# An antibody Fv against the antirepressor AbbA

The binder covered a largely acidic stretch of helix and the loop following it on AbbA, an antirepressor from Bacillales. An exposed phenylalanine sat among the carboxylates of the helix, while the loop offered a histidine and an arginine. All structures and binding outcomes described here came from computation, and none from experiment.

Target sequence: MLGLLINELEREEIEYLIKREMDELLFDLDDHRIDHMVKRAMQERYELLFELFKRIANHKECLKYMPRKKKHQ

Starting design: VH: QVQLVQSGAEVKKPGSSVKVSCKASGGDITRPVISWVRQAPGQGLEWMGRIRLQSGKTNYAQKFQGRVTITADKSTSTAYMELSSLRSEDTAVYYCARPIEIPGENTDYFAYWGQGTLVTVSS VL: DIQMTQSPSSVSASVGDRVTITCRASQGINKYLAWYQQTPGKAPKLLIYAASNLQSGVPSRFSGSGSGTDFTLTISSLQPEDFATYYCQQDHSFALTFGPGTKVDIK

Predicted complex (target, then binder):
Amino acid sequence: MLGLLINELEREEIEYLIKREMDELLFDLDDHRIDHMVKRAMQERYELLFELFKRIANHKECLKYMPRKKKHQ
Amino acid sequence: QVQLVQSGAEVKKPGSSVKVSCKASGGDITRPVISWVRQAPGQGLEWMGRIRLQSGKTNYAQKFQGRVTITADKSTSTAYMELSSLRSEDTAVYYCARPIEIPGENTDYFAYWGQGTLVTVSS
Amino acid sequence: DIQMTQSPSSVSASVGDRVTITCRASQGINKYLAWYQQTPGKAPKLLIYAASNLQSGVPSRFSGSGSGTDFTLTISSLQPEDFATYYCQQDHSFALTFGPGTKVDIK
Repeated sequence: MLGLLINELEREEIEYLIKREMDELLFDLDDHRIDHMVKRAMQERYELLFELFKRIANHKECLKYMPRKKKHQ
Repeated sequence: QVQLVQSGAEVKKPGSSVKVSCKASGGDITRPVISWVRQAPGQGLEWMGRIRLQSGKTNYAQKFQGRVTITADKSTSTAYMELSSLRSEDTAVYYCARPIEIPGENTDYFAYWGQGTLVTVSS
Repeated sequence: DIQMTQSPSSVSASVGDRVTITCRASQGINKYLAWYQQTPGKAPKLLIYAASNLQSGVPSRFSGSGSGTDFTLTISSLQPEDFATYYCQQDHSFALTFGPGTKVDIK
């Protein structure tokens, strides 16, 4: 486990960067033209970013990005 | 309501470049994608490329790769299409278009269109 | 790129006629096909998406069917406002392509 001391401006910037990347992954995960194996890797990356996001964002923001369990494809 | 407003008609010389703008407004703007589609006089529709307004990520049709550059200004929700090395065959109406929004699906079924921009290339 | 063809290239029809337009893809595209209507001087209008789904605000006389390589747009009873050119478009690949169009003219 690694710890990091950040101020509020740094927290806001980190939140923005993570949101931006999660938004791009969600966009691609919804695209039928992207290969199944690539989507699997994208989903794994999304879940990692979401765990990091939970450490810095409030509950309301975390609910917006909550991962869904994948059943198909 | 989704609206796409394009810049005005242009007359260009062969060998020059043209840059057409498309300002998007209204609707759900969380994941806007803008495509460019052209139509030569009396001809069919031809997809040129697309851009994701938030990230600036692009895809281009092979025919236009190397001549077309699509950019975006996220702060103004405006996409730009620049076509270089113009020839008379590039005379066309250029449309910007935005896909239908389907929950949980990214598709390119164009429900929203700009008014079109006539670009005329002549000596 | 996926080549799209349409037939017929044009059709003459009367108000009230049933009109059928076909679109063929050079490879399987599953259901990833749209139909557009375009009148002269105007931008195209989306009619059908995902082969068979009617876009909001489009009259129910329009219907789409097909999957794989062969697709059909049907107008069950042609109206005066339906005289236009109709284009199909595939969304199976990132490199989008349109059919060459089918013109529906007054007889």

Numbering is sequential along each chain rather than by an antibody scheme. Binder residues are marked heavy or light, and all others belong to the target.

At the start, heavy Arg31, heavy Val33, heavy Arg52 and heavy Asn106 surrounded the target's Phe27. Heavy Asp108 and light Asp91 formed salt bridges with Arg33, and light Tyr32 lay against His32.

## The target loop and the end of the helix

The first mutant had glutamate in place of light Asp91, in CDR-L3, and its predicted binding was on a par with the starting design. The aspartate had paired with Arg33 and hydrogen-bonded to His32 through its own backbone. The longer glutamate kept these contacts and added packing and further hydrogen bonding to His32. The additions brought no clear benefit, so the starting design remained the current lead.

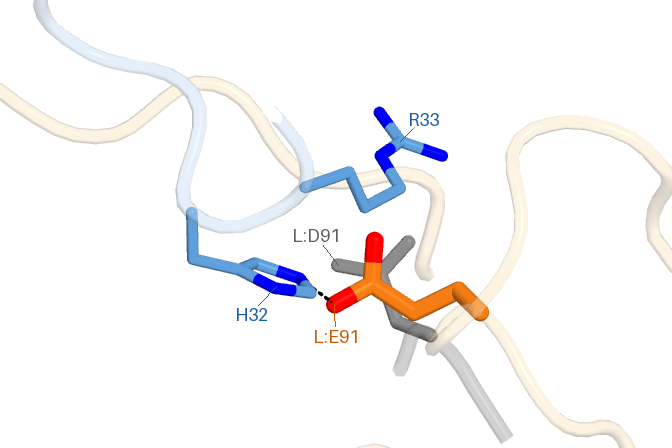
Glutamate (orange) in place of light Asp91 (gray), with target His32 and Arg33 (blue). Each close-up shows one of several predicted models, with close polar atoms joined by dashes; a bond that most other predictions lack is treated as absent in the text.

With arginine in place of heavy Gly104, in CDR-H3, the modelled interaction benefited. Glycine had only grazed Asp30, whereas arginine lay against it and formed a salt bridge. It also reached Arg68, and the new contacts apparently outweighed the closeness of the positive charges. This mutant became the current lead.

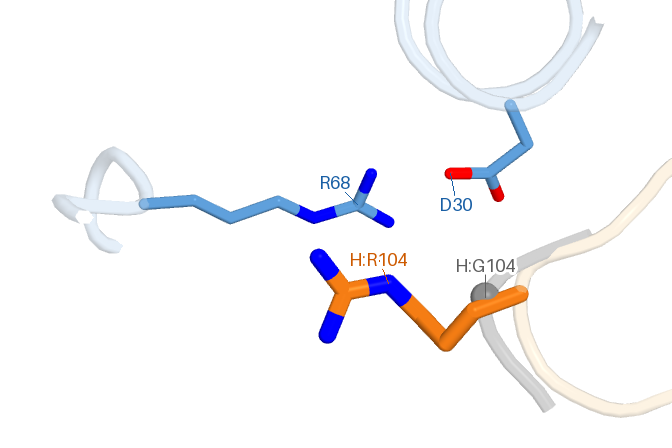
Arginine in place of heavy Gly104, with target Asp30 and Arg68.

## CDR-H2 along the helix

Tyrosine in place of heavy Ser55 was predicted to come out ahead of the current lead. Serine had touched and hydrogen-bonded to Glu24. The tyrosine spread across Tyr16, Arg20, Asp23 and Glu24 and hydrogen-bonded to Asp23, suggesting that a broad ring with a polar tip suited this face of the helix. Nearby, heavy Gln54 gained a hydrogen bond to Asp23, and heavy Arg31 traded a salt bridge with Asp23 for contact with Phe27 and a salt bridge with Asp30. The edit was carried forward.

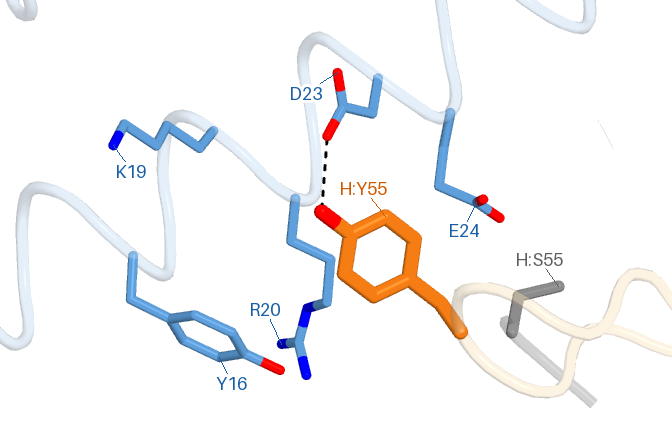
Tyrosine in place of heavy Ser55, with target Tyr16, Lys19, Arg20, Asp23 and Glu24.

Arginine in place of heavy Lys57 amounted to a neutral change in predicted binding. Lysine had paired with Asp28, while arginine rested against Glu24 and paired with it instead. Heavy Gln54 also lost its hydrogen bond to Asp23. Exchanging one acidic partner for another seemed to offer little, and the lysine stayed.

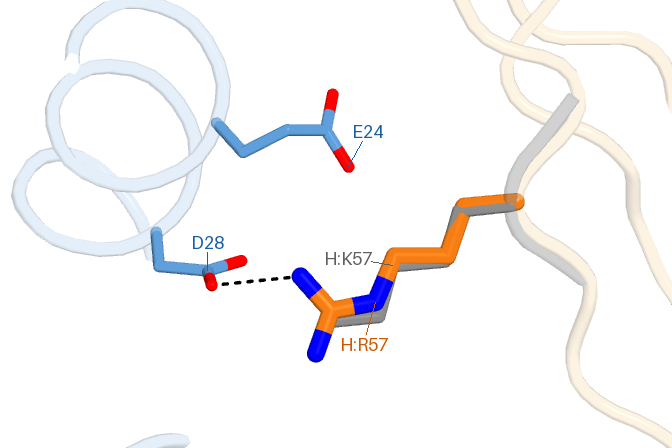
Arginine in place of heavy Lys57, with target Glu24 and Asp28.

## Around Phe27 and Asp30

The next mutant combined tyrosine in place of heavy Arg104, methionine in place of light Asp91 and isoleucine in place of light Ser93. According to the prediction, it held the target less well than the current lead. Tyrosine touched Arg68 but gave up Asp30, and methionine kept the backbone hydrogen bond to His32 but could not form a salt bridge with Arg33. Isoleucine, like serine, only brushed Arg33. Elsewhere, light Phe94 lost Asp31 and Ile34, while heavy Arg50 gained contact with Phe27. The missing salt bridges were a plausible cause, though no single edit could be blamed.

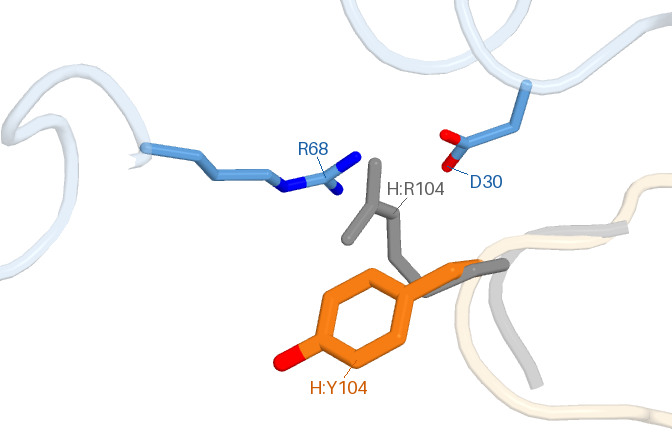
Tyrosine in place of heavy Arg104, with target Asp30 and Arg68.

Binding was then computed for lysine in place of heavy Arg31, histidine in place of heavy Arg52 and aspartate in place of heavy Asn106, and the result was a large loss against the current lead. The original residues, one from each heavy CDR, had all touched Phe27. The arginines had also paired with Glu24, Asp28 and Asp30 between them, and the asparagine had hydrogen-bonded to the target's backbone. The mutant could not be placed reliably, so its contacts were unknown. Removing positive charge and adding an acid beside this acidic surface may have contributed.

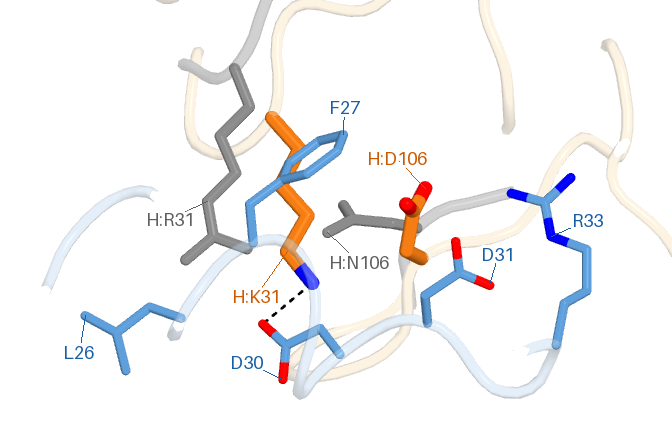
Aspartate in place of heavy Asn106 and lysine in place of heavy Arg31, with target Leu26, Phe27, Asp30, Asp31 and Arg33.

## The helix face and CDR-L3

With phenylalanine in place of heavy Tyr55, the predicted interaction suffered. The ring still covered Arg20, Asp23 and Glu24, but the hydrogen bond to Asp23 and the contact with Tyr16 disappeared. Light Phe94 also lost Asp31 and Ile34. Since the edit removed only a hydroxyl, that group appeared to be part of tyrosine's advantage.

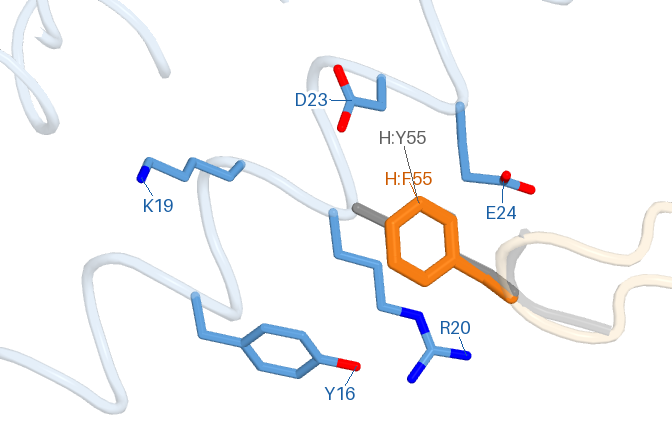
Phenylalanine in place of heavy Tyr55, with target Tyr16, Lys19, Arg20, Asp23 and Glu24.

Aspartate in place of heavy Tyr55 was predicted to fall far behind the current lead. The ring's broad coverage shrank to a contact with Glu24, where the acids probably repelled each other. Other links went too: heavy Arg52 to Glu24, heavy Gln54 to Asp23 and heavy Arg104 to Asp30.

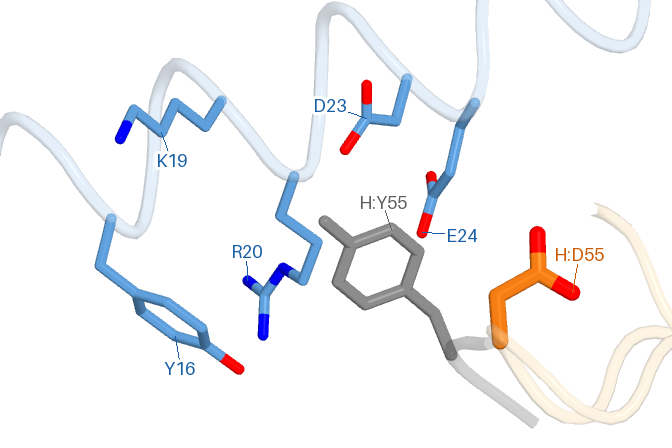
Aspartate in place of heavy Tyr55, with target Tyr16, Lys19, Arg20, Asp23 and Glu24.

Isoleucine in place of light Ser93, this time alone, was computed to be a neutral change and was not kept. Either side chain scarcely reached Arg33. This suggested that the earlier setback involving this isoleucine owed more to the accompanying edits.

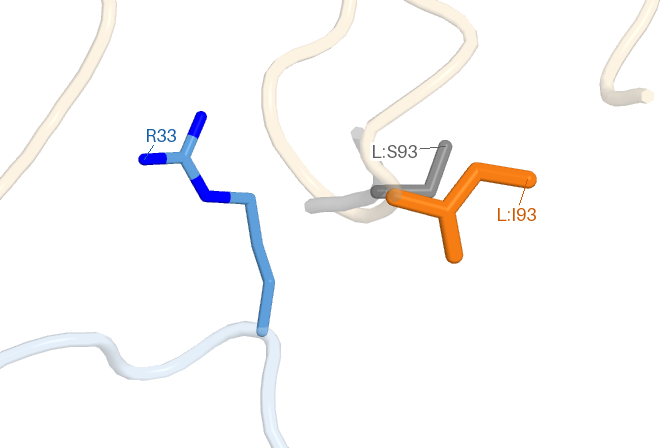
Isoleucine in place of light Ser93, with target Arg33.

Together, phenylalanine in place of heavy Tyr55, glycine in place of heavy Arg104 and leucine in place of light Phe94 made the binder much worse at holding the target in the prediction. Phenylalanine lost Tyr16 and the hydrogen bond to Asp23, and glycine lost Arg68 and the salt bridge to Asp30. Leucine touched only Arg33, where the ring had also covered Asp31 and Ile34. The losses probably accumulated across the interface.

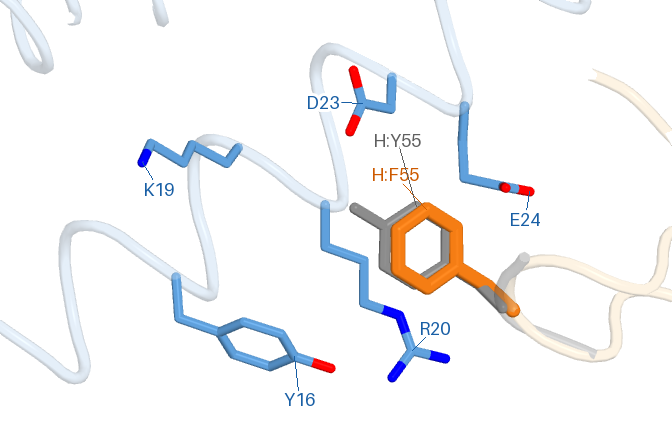
Phenylalanine in place of heavy Tyr55, with target Tyr16, Lys19, Arg20, Asp23 and Glu24.

For leucine in place of heavy Tyr55, with tryptophan in place of both heavy Arg104 and light Phe94, computed binding showed a large loss relative to the current lead. No dependable arrangement of the complex emerged, so new contacts could not explain it. The edits removed the groups that had bonded to Asp23 and Asp30 and introduced bulky rings, but their effects could not be separated.

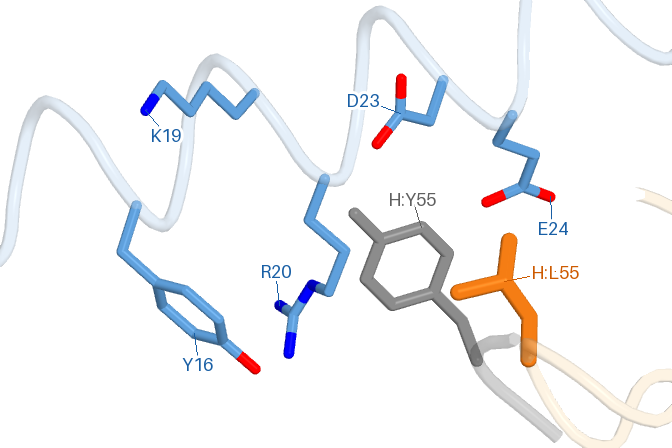
Leucine in place of heavy Tyr55, with target Tyr16, Lys19, Arg20, Asp23 and Glu24.

With lysine in place of light Phe94, the modelled interaction was essentially unaffected. Lysine lost Asp31 but still lay against Arg33 and Ile34, perhaps because its long hydrocarbon stem could stand in for the ring. The current lead kept its phenylalanine.

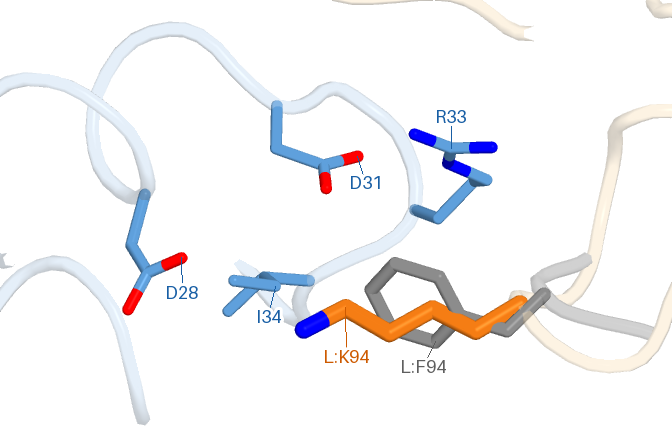
Lysine in place of light Phe94, with target Asp28, Asp31, Arg33 and Ile34.

## CDR-H3 and the target loop

Another mutant carried leucine in place of heavy Pro32, glutamate in place of heavy Asp108 and glutamate in place of light Asp91. It was predicted to come out ahead of the current lead. Both glutamates preserved the salt bridges to Arg33. Heavy Glu108 now also rested against that arginine, and light Glu91 again added packing and hydrogen bonding to His32. Heavy position 32, in CDR-H1, made no lasting target contact before or after.

The longer acids may have fitted the loop better. However, light Glu91 had been neutral alone in the starting design, and an indirect effect of replacing proline remained possible, so the credit belonged to the combination. All three edits entered the current lead.

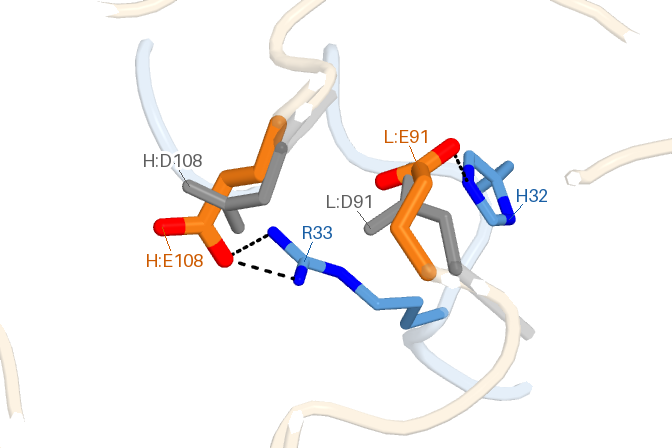
Glutamate in place of both light Asp91 and heavy Asp108, with target His32 and Arg33.

Glycine in place of heavy Arg104 was, in this background, a neutral change in predicted binding. The salt bridge to Asp30 and the packing against Arg68 went, as did the close approach of like charges. The contacts did not explain why arginine had helped earlier yet was dispensable here, and its value may have depended on the rest of the binder. The arginine was retained.

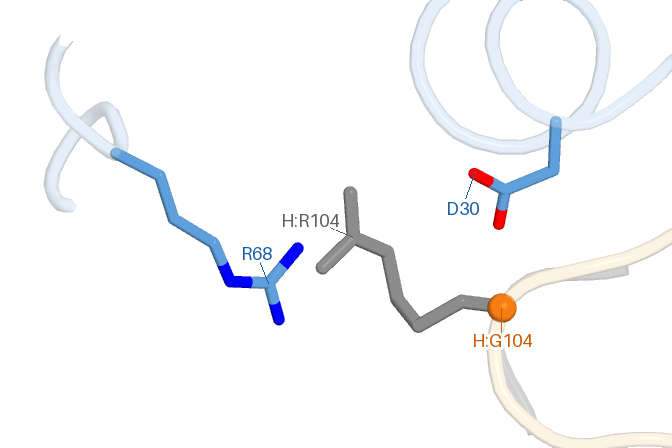
Glycine in place of heavy Arg104, with target Asp30 and Arg68.

## The helix from Tyr16 to Glu24

According to the prediction, methionine in place of heavy Tyr55 weakened the binder's hold on the target. Methionine reached Arg20 and Glu24 but neither Tyr16 nor Asp23, and heavy Arg52 lost its salt bridge to Asp28. A flexible nonpolar chain seemed a poor substitute for the ring and its hydroxyl.

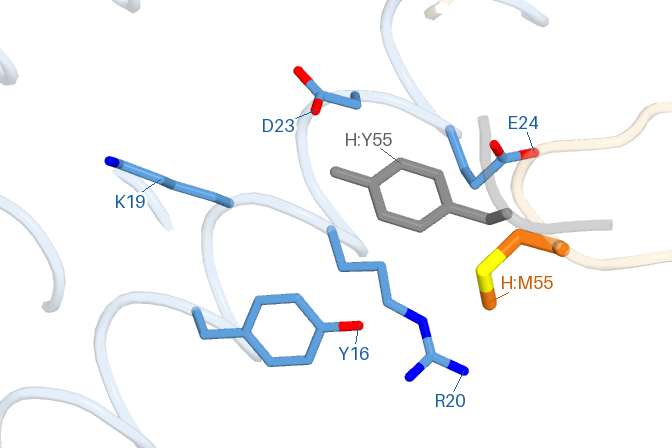
Methionine in place of heavy Tyr55, with target Tyr16, Lys19, Arg20, Asp23 and Glu24.

Binding was next computed for arginine in place of heavy Tyr55, and the result was a loss relative to the current lead. Arginine touched Glu24 and found a salt bridge with Glu21, but it gave up Tyr16 and Asp23 and brought its charge close to Arg20. Heavy Arg52 again lost Asp28. The new ion pair apparently could not compensate.

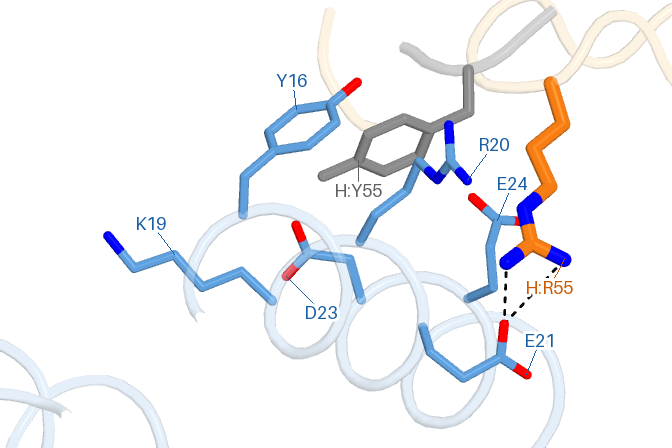
Arginine in place of heavy Tyr55, with target Tyr16, Lys19, Arg20, Glu21, Asp23 and Glu24.

With phenylalanine in place of heavy Tyr55, glutamine in place of heavy Glu105 and alanine in place of light Ser93, the modelled interaction suffered. Phenylalanine kept only Arg20 and Glu24, and heavy Arg52 no longer paired with Asp28. Before and after, heavy position 105 in CDR-H3 merely skimmed Asp30, as light position 93 did Arg33. The missing hydroxyl was the likeliest cause, since that edit alone had already been a setback.

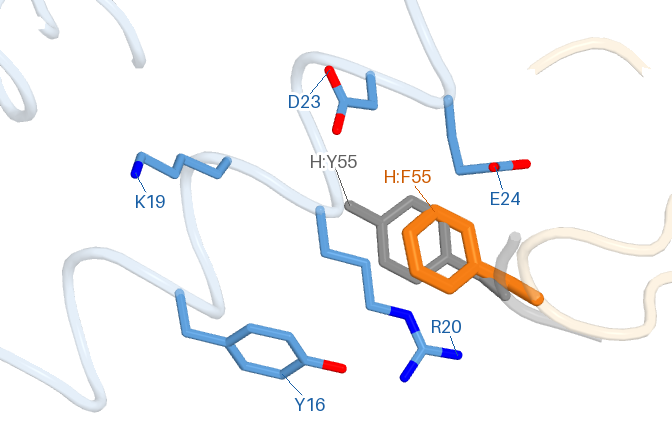
Phenylalanine in place of heavy Tyr55, with target Tyr16, Lys19, Arg20, Asp23 and Glu24.

## The interface as a whole

The best design carried heavy Leu32, heavy Tyr55, heavy Arg104, heavy Glu108 and light Glu91. Its predicted binding was far better than that of the starting design, and its interface was modelled with confidence.

Final design: VH: QVQLVQSGAEVKKPGSSVKVSCKASGGDITRLVISWVRQAPGQGLEWMGRIRLQYGKTNYAQKFQGRVTITADKSTSTAYMELSSLRSEDTAVYYCARPIEIPRENTEYFAYWGQGTLVTVSS VL: DIQMTQSPSSVSASVGDRVTITCRASQGINKYLAWYQQTPGKAPKLLIYAASNLQSGVPSRFSGSGSGTDFTLTISSLQPEDFATYYCQQEHSFALTFGPGTKVDIK

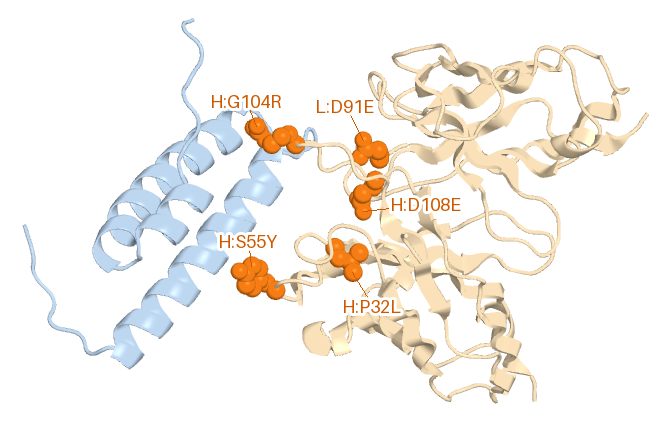
The whole final complex, with the target in pale blue, the binder in pale orange and the side chains that differ from the start as orange spheres.

On the helix, the predictions favored tyrosine at heavy position 55 over every alternative tried, probably because it combined broad packing with a hydrogen bond to Asp23. They also favored keeping heavy Arg31, heavy Arg52 and heavy Asn106 as a group, enclosing Phe27 alongside heavy Val33 and engaging the nearby acids and backbone. Arginine at heavy position 104 helped in one background and was optional in another.

At the target loop, the favored arrangement set acids at heavy position 108 and light position 91 against Arg33, with glutamates preferred in combination with heavy Leu32. Light Tyr32 covered His32, light position 94 accepted phenylalanine or lysine, and light position 93 mattered little. The predictions argued against losing the hydroxyl of heavy Tyr55, against placing an acid at that position beside Glu24, and against combined edits that stripped the target's charged residues of their partners.